Target, a STAS/SEC14 domain-containing protein from Flavobacteriaceae: MTALDTTHTLIKAYELDFGYIEIYPKFAIGVINDSIDLSLENLSDLTSIADMHFRNKDFAYISLRKNSYAINPVLYNYIREIDNLTKMAIVSDKELYKHNFKIEKYFYGKEMKFFKSIESAVEWVID

Starting antibody Fv: VH: QITLKESGPTLVKPTQTLTLTCTFSGFSLTDPYVLVSWIRQPPGKALEWLASIVYNDKKNYNPSLKSRLTVTKDTSKNQVVLTMTNMDPVDTATYYCARFGGSDFDYWGQGTLVTVSS VL: DIQMTQSPSSLSTSVGDRVTITCRASQDINDLLAWYQQKPGKAPKLLIYDADNLQSGVASRFSGSGSGTDFTFTISSLQPEDVATYFCQQLFSLPITFGQGTKLEIK

Predicted complex (target, then binder):
């Protein structure tokens, strides 16, 4: 549960064996558990949840990188095919994730930004 | 110690195909967070990015030159190869290979001047 | 394509002076901007990454600032060995693009 509950309406939260995802009206926030190497199966679970809530409308995704390692950037080959995912935000105050973000952006090839705070990421994805 | 070095012909005639090899050491293209790029600089002019390649063979090309460029790799030899077709005198430049490791292009080869003339 | 516009195109000044070079991006590039030094006949050398981070082994007289579209590179006290061309580079989107450079000379 993020610190956004007081200013943004949480629609639903999902706890998964590899992380959790929070659904808001125009965006989702995801957190992957520590020591997980995100798989295509994990990605399929996330995209199924996103399709359930954002079918036929645009949405943004915020990756909140608390204790997770970087995602294998080849997974972005699959993520960029989600046509209604219009903005991708990466949130971390750790320098490792800024380094990895630059390569992840290269693989993703769509609109993606790095933020040090969840508040600034939400402002961007809603704007 | 990370090094890169460009090799290939220094003189090419118009319409010919240029093939350049970047040989590097101190890292390999088995790390998904590293890429190797080709960048050229005409004499006295700005640098121009040409192409990049990463460990799983994903490639990106400068759209203005895409129809003329091919980049390939041989991971076991620590080599990346650039092929550029239909060379023209305006393609005369120093050609660099460079590593991107998260601090932008942190390691560059010395460059090789390729002259295109009759 | 994101155009990178540097100013000035050349600069001649004295040892010990403060040097300021600017770079403007044609669109918001966040802070994904690097500064390079290039001496004649040499490959570029990375000085600053992510707009304001000093690369390891680079002298502390070099610094960078800015975000969005307007970026500044500063040499706090010019040294003789700083005679070179300096240019910016954006990594926000492909194609990767570079400024045309600022040639720095000593009077």
């Amino acid at each position: 549960m993020t610190a956004l509950d007081t200013t943004h309406t949480l629609i639903k939260a999902y706890e998964l064996d590899f992380g959790y995802i929070e659904i808001y009206p125009k965006f989702a926030i995801g957190v992957i558990n520590d020591s997980i190497d995100l798989s295509l199966e994990n990605l399929s679970d996330l995209t199924s949840i996103a399709d359930m809530h954002f079918r036929n409308k645009d949405f943004a995704y915020i990756s909140l990188r608390k204790n997770s390692y970087a995602i294998n950037p080849v997974l972005y080959n699959y993520i960029r095919e989600i046509d209604n995912l219009t903005k991708m935000a990466i949130v971390s105050d750790k320098e490792l994730y800024k380094h990895n973000f630059k390569i992840e952006k290269y693989f993703y090839g769509k609109e993606m930004k790095f933020f040090k705070s969840i508040e600034s990421a939400v402002e961007w994805v809603i704007d | 110690q990370i090094t890169l070095k460009e090799s290939g012909p220094t003189l090419v005639k118009p319409t010919q195909t240029l093939t350049l090899t970047c040989t590097f050491s101190g890292f390999s293209l088995t790390d998904p967070y590293v890429l190797v790029s080709w960048i050229r600089q005409p004499p006295g002019k700005a640098l121009e990015w040409l192409a990049s390649i990463v460990y799983n063979d994903k490639k990106n090309y400068n759209p203005s030159l895409k129809s003329r460029l091919t980049v390939t790799k041989d991971t076991s030899k620590n080599q990346v190869v650039l092929t550029m077709t239909n060379m023209d005198p305006v393609d005369t430049a120093t050609y660099y290979c460079a590593r991107f490791g998260g601090s932008d292009f942190d390691y560059w080869g010395q460059g090789t001047l390729v002259t295109v003339s009759s | 394509d994101i155009q990178m516009t540097q100013s000035p195109s050349s600069l001649s000044t004295s040892v010990g002076d403060r040097v300021t070079i600017t770079c403007r991006a044609s669109q918001d590039i966040n802070d994904l901007l690097a500064w390079y030094q290039q001496k004649p006949g040499k490959a570029p050398k990375l000085l600053i990454y992510d707009a304001d981070n000093l690369q390891s082994g680079v002298a502390s007289r070099f610094s960078g600032s800015g975000s969005g579209t307007d970026f500044t590179f500063t040499i706090s006290s010019l040294q003789p060995e700083d005679v070179a061309t300096y240019f910016c580079q954006q990594l926000f989107s492909l194609p990767i693009t570079f400024g045309q450079g600022t040639k720095l000379e000593i009077k």

The site centred on a helical stretch from K98 to F107, which presented lysines (K98, K102, K105) beside hydrophobic residues (I103, Y106, F107). The heavy chain covered the hydrophobic patch and nearby P73 and V74, while the light chain mainly faced the lysines. Binder residues are prefixed H: (heavy) or L: (light), target residues are unprefixed, and numbering is sequential along each chain. All structures and effects on binding were computational predictions, not measurements.

## Trial 1: L:N30F

L:N30 in CDR-L1, which grazed K113 and F114, became phenylalanine. The variant's predicted affinity came out behind that of the starting design. Its placement on the target was uncertain, leaving the loss unexplained.

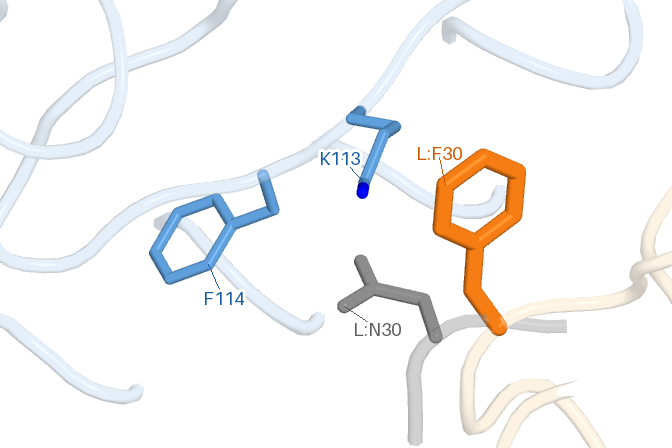
L:N30F near K113 and F114, with the old side chain gray, the new one orange and target residues blue. Each close-up shows one of several predicted models, with close polar atoms joined by dashes; only those that persist from model to model count as bonds in the text.

## Trial 2: H:G101T

Threonine replaced H:G101 in CDR-H3, whose backbone hydrogen-bonded to H99. For modelled binding, the substitution was about neutral and was not kept. Threonine lost that bond and only brushed I103, suggesting the bond was dispensable.

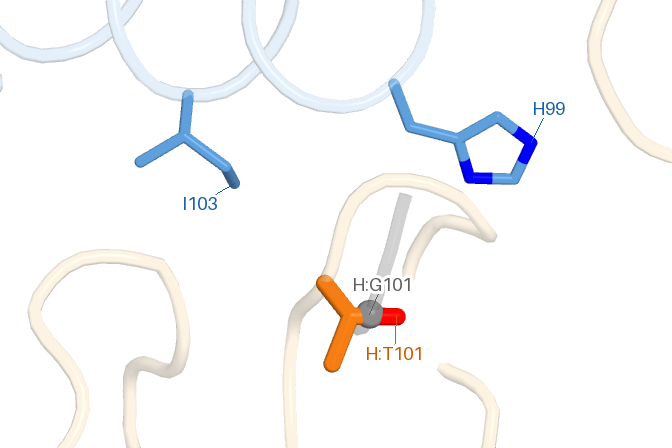
H:G101T with H99 and I103.

## Trial 3: H:Y33H

H:Y33 in CDR-H1 lay against P73, N100 and I103 and hydrogen-bonded to E104 and the I71 backbone. With histidine there, the computed call was that binding went down. No reliable complex emerged, but the smaller ring may have been unable to span these contacts.

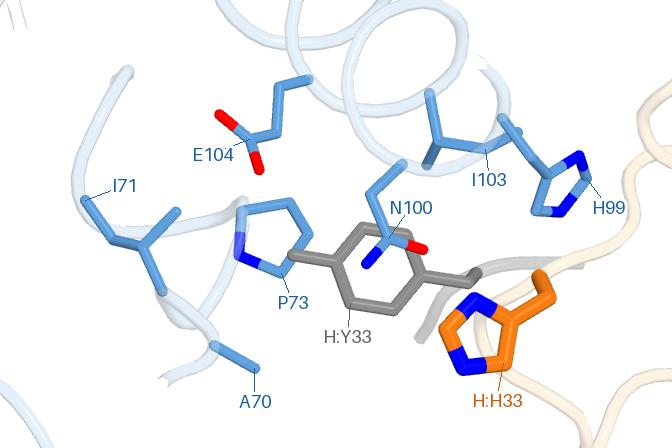
H:Y33H with I71, P73, N100, I103 and E104.

## Trial 4: H:L35V, H:G101D and H:G102S

These substitutions altered H:L35 in CDR-H1, which touched I103 and Y106, and two CDR-H3 glycines whose backbones bonded to H99 and K102. All told, the variant was predicted to bind far more weakly. It could not be placed with confidence, and no single substitution could be blamed.

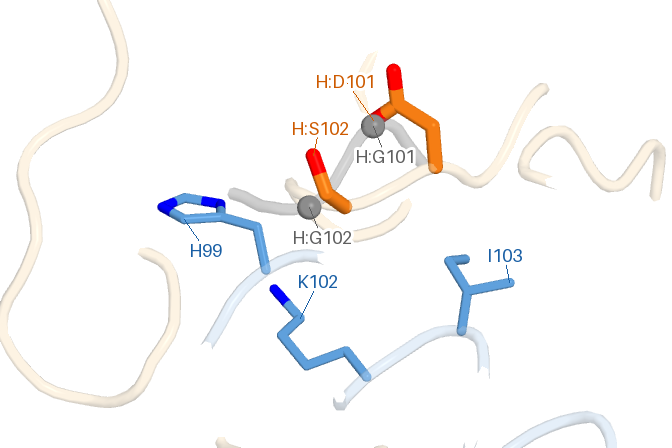
H:G101D and H:G102S with H99, K102 and I103.

## Trial 5: H:K58H

Histidine replaced H:K58 in CDR-H2, which rested on Y106 and F107 near the like-charged R80. The substitution was flagged as making little difference to predicted affinity and was not kept. Histidine shed the charge conflict but retained only the F107 contact, so the effects may have cancelled.

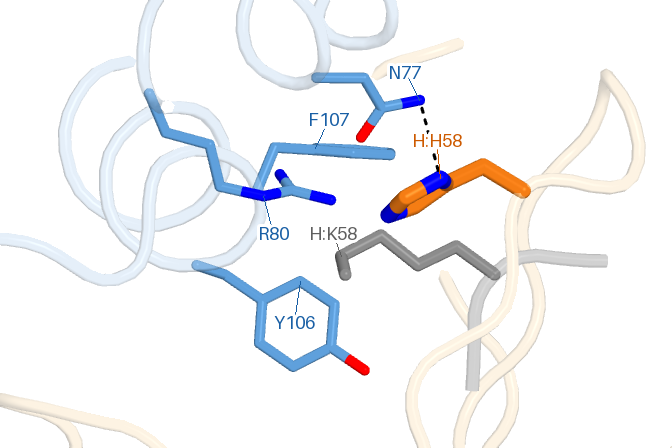
H:K58H with R80, Y106 and F107.

## Trial 6: H:K58F

The same lysine, beside R80, Y106 and F107, next became phenylalanine. Predicted affinity came out ahead of the starting design, and this variant became the current lead. The ring contacted both Y106 and F107, and H:N60 gained a backbone hydrogen bond with Y106. Unlike histidine, phenylalanine probably relieved the repulsion without sacrificing aromatic packing.

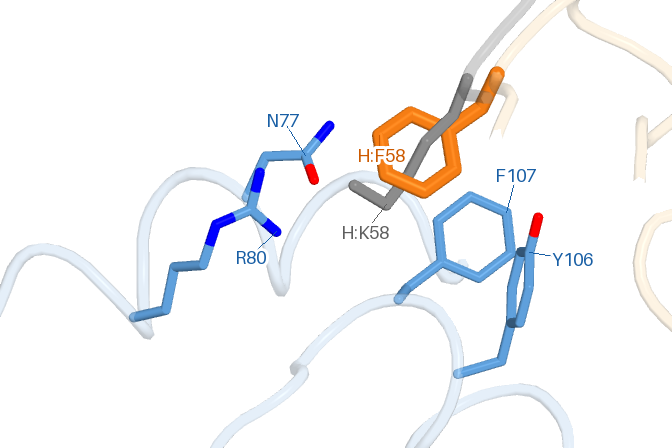
H:K58F with R80, Y106 and F107.

## Trial 7: H:S103D

H:S103 in CDR-H3, in marginal contact with H99 and K102, became aspartate. For predicted binding, this was detrimental relative to the current lead. Aspartate hydrogen-bonded to H99 and, through its backbone, to K102, but H:S52, H:F58 and H:N60 each lost an interaction with Y106. Those losses may have outweighed the new bonds.

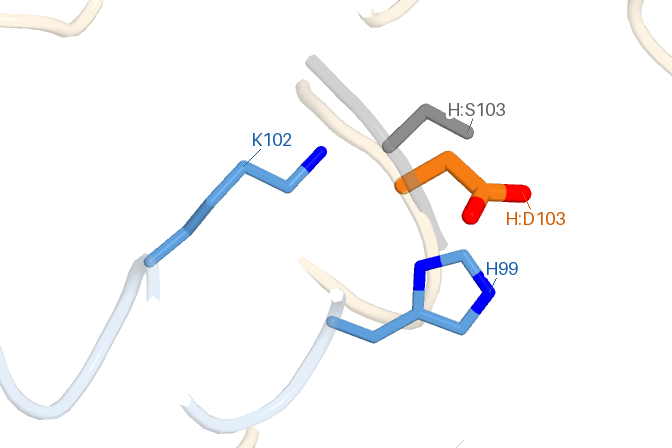
H:S103D with H99 and K102.

## Trial 8: L:D50Q

Glutamine replaced L:D50 in CDR-L2, which formed salt bridges with K98 and K102 while lying near the acidic E95. The computed call was that binding fell sharply. The variant had no dependable pose, but losing the charge that paired with both lysines was a likely cause.

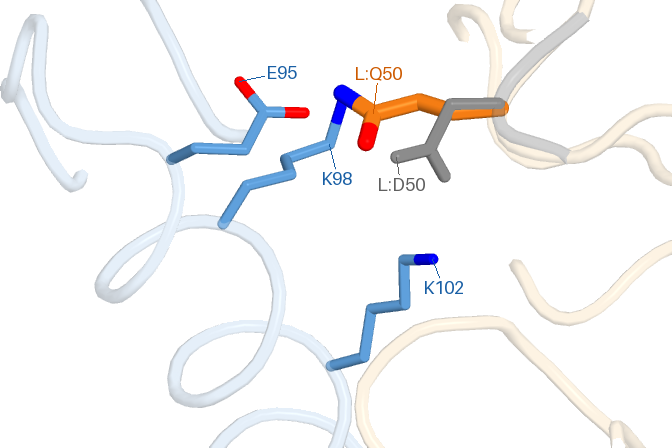
L:D50Q, laid onto the earlier design's pose, with E95, K98 and K102.

## Trial 9: H:Y33N

H:Y33, which reached from I71 and P73 across to I103 and E104, became asparagine. Overall, the variant was expected to bind far more weakly than the current lead. Its contacts could not be established. Together with histidine, it suggested that smaller polar residues could not replace the broad tyrosine ring.

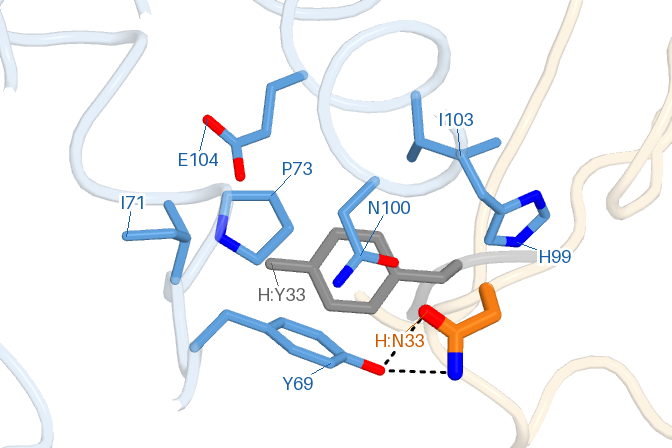
H:Y33N with I71, P73, I103 and E104.

## Trial 10: H:P32I

H:P32 in CDR-H1, which sat against P73, became isoleucine. The prediction flagged essentially no change in affinity, and proline stayed. Isoleucine also touched P73, so either nonpolar residue appeared adequate.

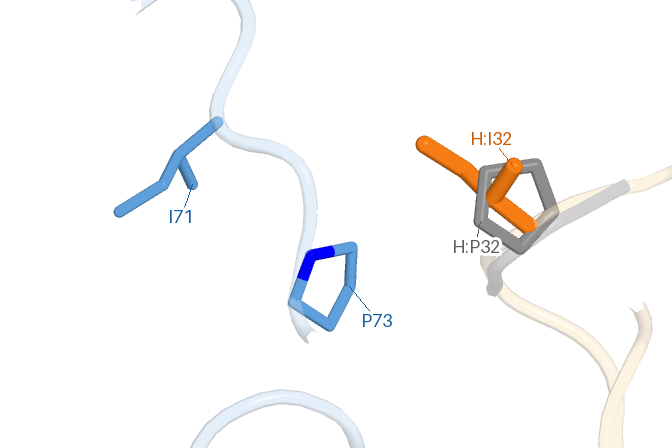
H:P32I with I71 and P73.

## Trial 11: L:D52S, L:N53K and L:F92Y

In CDR-L2, L:D52 had no stable target contact and L:N53 grazed E95. In CDR-L3, L:F92 lay against K105 and K113, with a backbone hydrogen bond to K105. With all three substituted, predicted affinity came out ahead, and the variant became the current lead.

L:K53 formed a salt bridge with E95, although it also approached the like-charged K98. L:Y92 kept the phenylalanine's contacts, and L:S52 remained unengaged. The new salt bridge was a plausible contributor, but no substitution was tested alone.

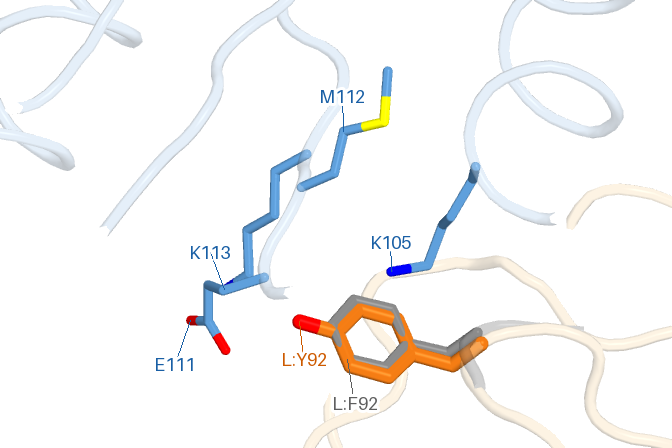
L:F92Y with K105 and K113.

## Trial 12: H:K59R

Arginine replaced H:K59 in CDR-H2, which scarcely reached Y106. As far as modelled binding went, the substitution was neutral and was not kept. Arginine made the same glancing contact, consistent with a peripheral position.

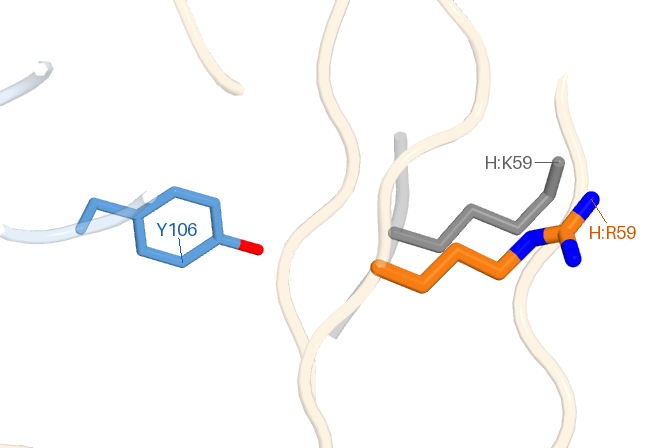
H:K59R with Y106.

## Trial 13: H:S52R

H:S52 in CDR-H2 sat against Y106 and shared a backbone hydrogen bond with it. For arginine, the call was a large drop in predicted binding. No trustworthy pose resulted; the long, charged side chain may not have fitted beside Y106.

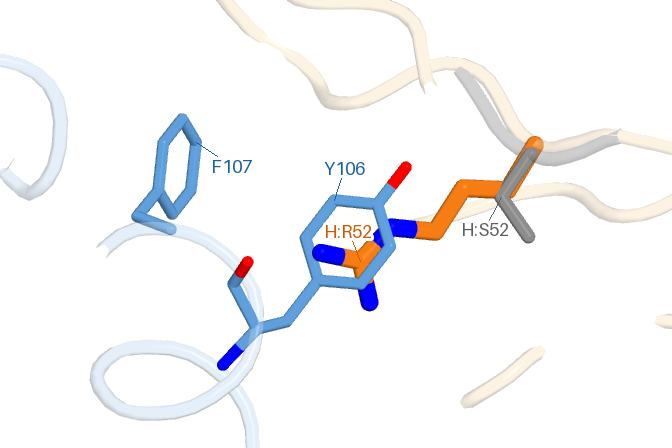
H:S52R, laid onto the earlier design's pose, with Y106 and F107.

## Trial 14: H:F100Q

Glutamine replaced H:F100 in CDR-H3, which packed against K102 and I103. All told, the variant was computed to bind far more weakly than the current lead. Glutamine only skimmed I103, suggesting that the ring had supplied important nonpolar packing.

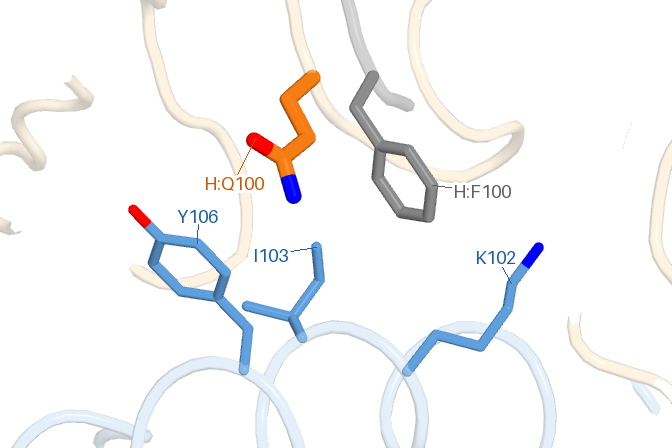
H:F100Q with K102, I103 and Y106.

## Trial 15: H:S52K

H:S52, still against Y106, was changed to lysine. The substitution was flagged for a large predicted affinity loss. As with arginine, the binding geometry was unresolved, and both results pointed to poor tolerance of bulk or positive charge here.

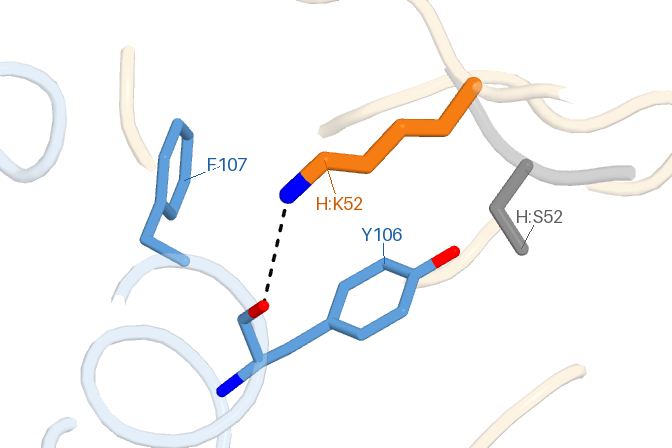
H:S52K with Y106 and F107.

## Trial 16: L:L91D

L:L91 in CDR-L3, which leaned on K102, became aspartate. Set against the current lead, its predicted affinity came out far ahead, and the substitution was carried forward.

Aspartate kept the K102 contact, formed salt bridges with K102 and K105, and added a backbone hydrogen bond to K105. Placing a negative charge by both lysines probably drove the gain. The heavy chain also adjusted: H:Y55 and H:N56 now touched F107, and H:F58 reached G109, while the hydrogen bonds from H:Y33 to I71 and E104 and from H:Y55 to N72 disappeared.

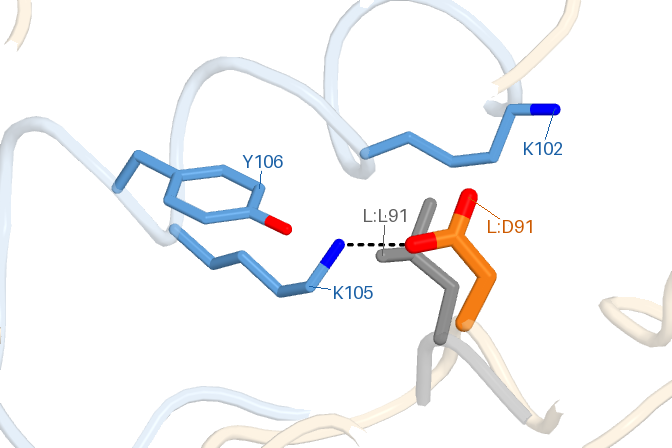
L:L91D with K102, K105 and Y106, the old binder laid onto the new pose.

## Trial 17: H:G102E

Glutamate replaced H:G102 in CDR-H3, which by now only brushed H99. For predicted binding, this was about neutral, and glycine stayed. Glutamate likewise made little contact with H99 and formed no salt bridge, which may explain why its charge added nothing.

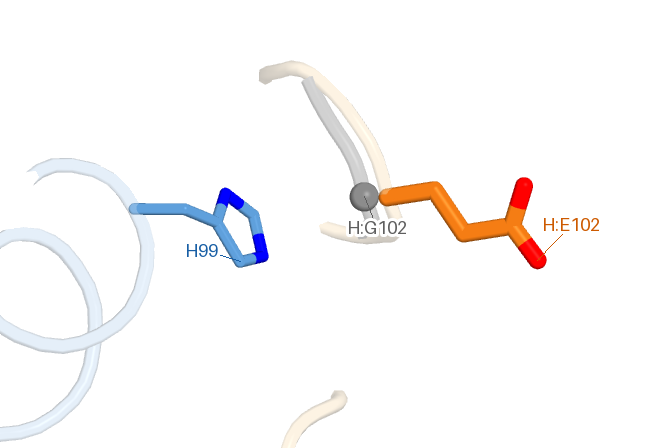
H:G102E with H99.

## Final design

The best design came from trial 16 and carried H:K58F, L:D52S, L:N53K, L:L91D and L:F92Y. It was predicted to bind far better than the starting design, with a confidently modelled interface.

Final sequence: VH: QITLKESGPTLVKPTQTLTLTCTFSGFSLTDPYVLVSWIRQPPGKALEWLASIVYNDFKNYNPSLKSRLTVTKDTSKNQVVLTMTNMDPVDTATYYCARFGGSDFDYWGQGTLVTVSS VL: DIQMTQSPSSLSTSVGDRVTITCRASQDINDLLAWYQQKPGKAPKLLIYDASKLQSGVASRFSGSGSGTDFTFTISSLQPEDVATYFCQQDYSLPITFGQGTKLEIK

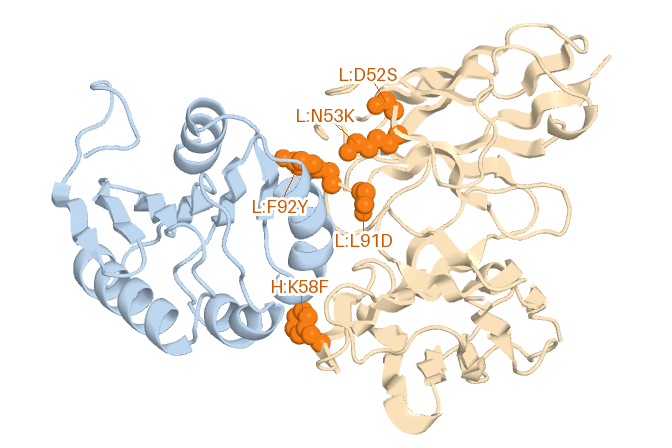
The whole final complex, with the target pale blue, the binder pale orange and side chains that differ from the start as orange spheres.

## What the target wants from a binder

The predictions favored acidic light-chain residues directly opposite the target's lysines: L:D91 at K102 and K105, L:D50 at K102, and the unvaried L:D31 at K98 and K116. L:K53 complemented E95, although its individual contribution was unknown. Placement appeared to matter more than net charge, since acids added to CDR-H3 brought no gain.

On the heavy chain, the predictions favored aromatic side chains over the hydrophobic patch, with H:Y33 and H:F100 against I103 and H:F58 against F107 and R80. Beside Y106, they preferred the small H:S52. They argued against long basic residues at that position, smaller polar replacements for H:Y33 or H:F100, neutralizing L:D50, and phenylalanine in place of L:N30.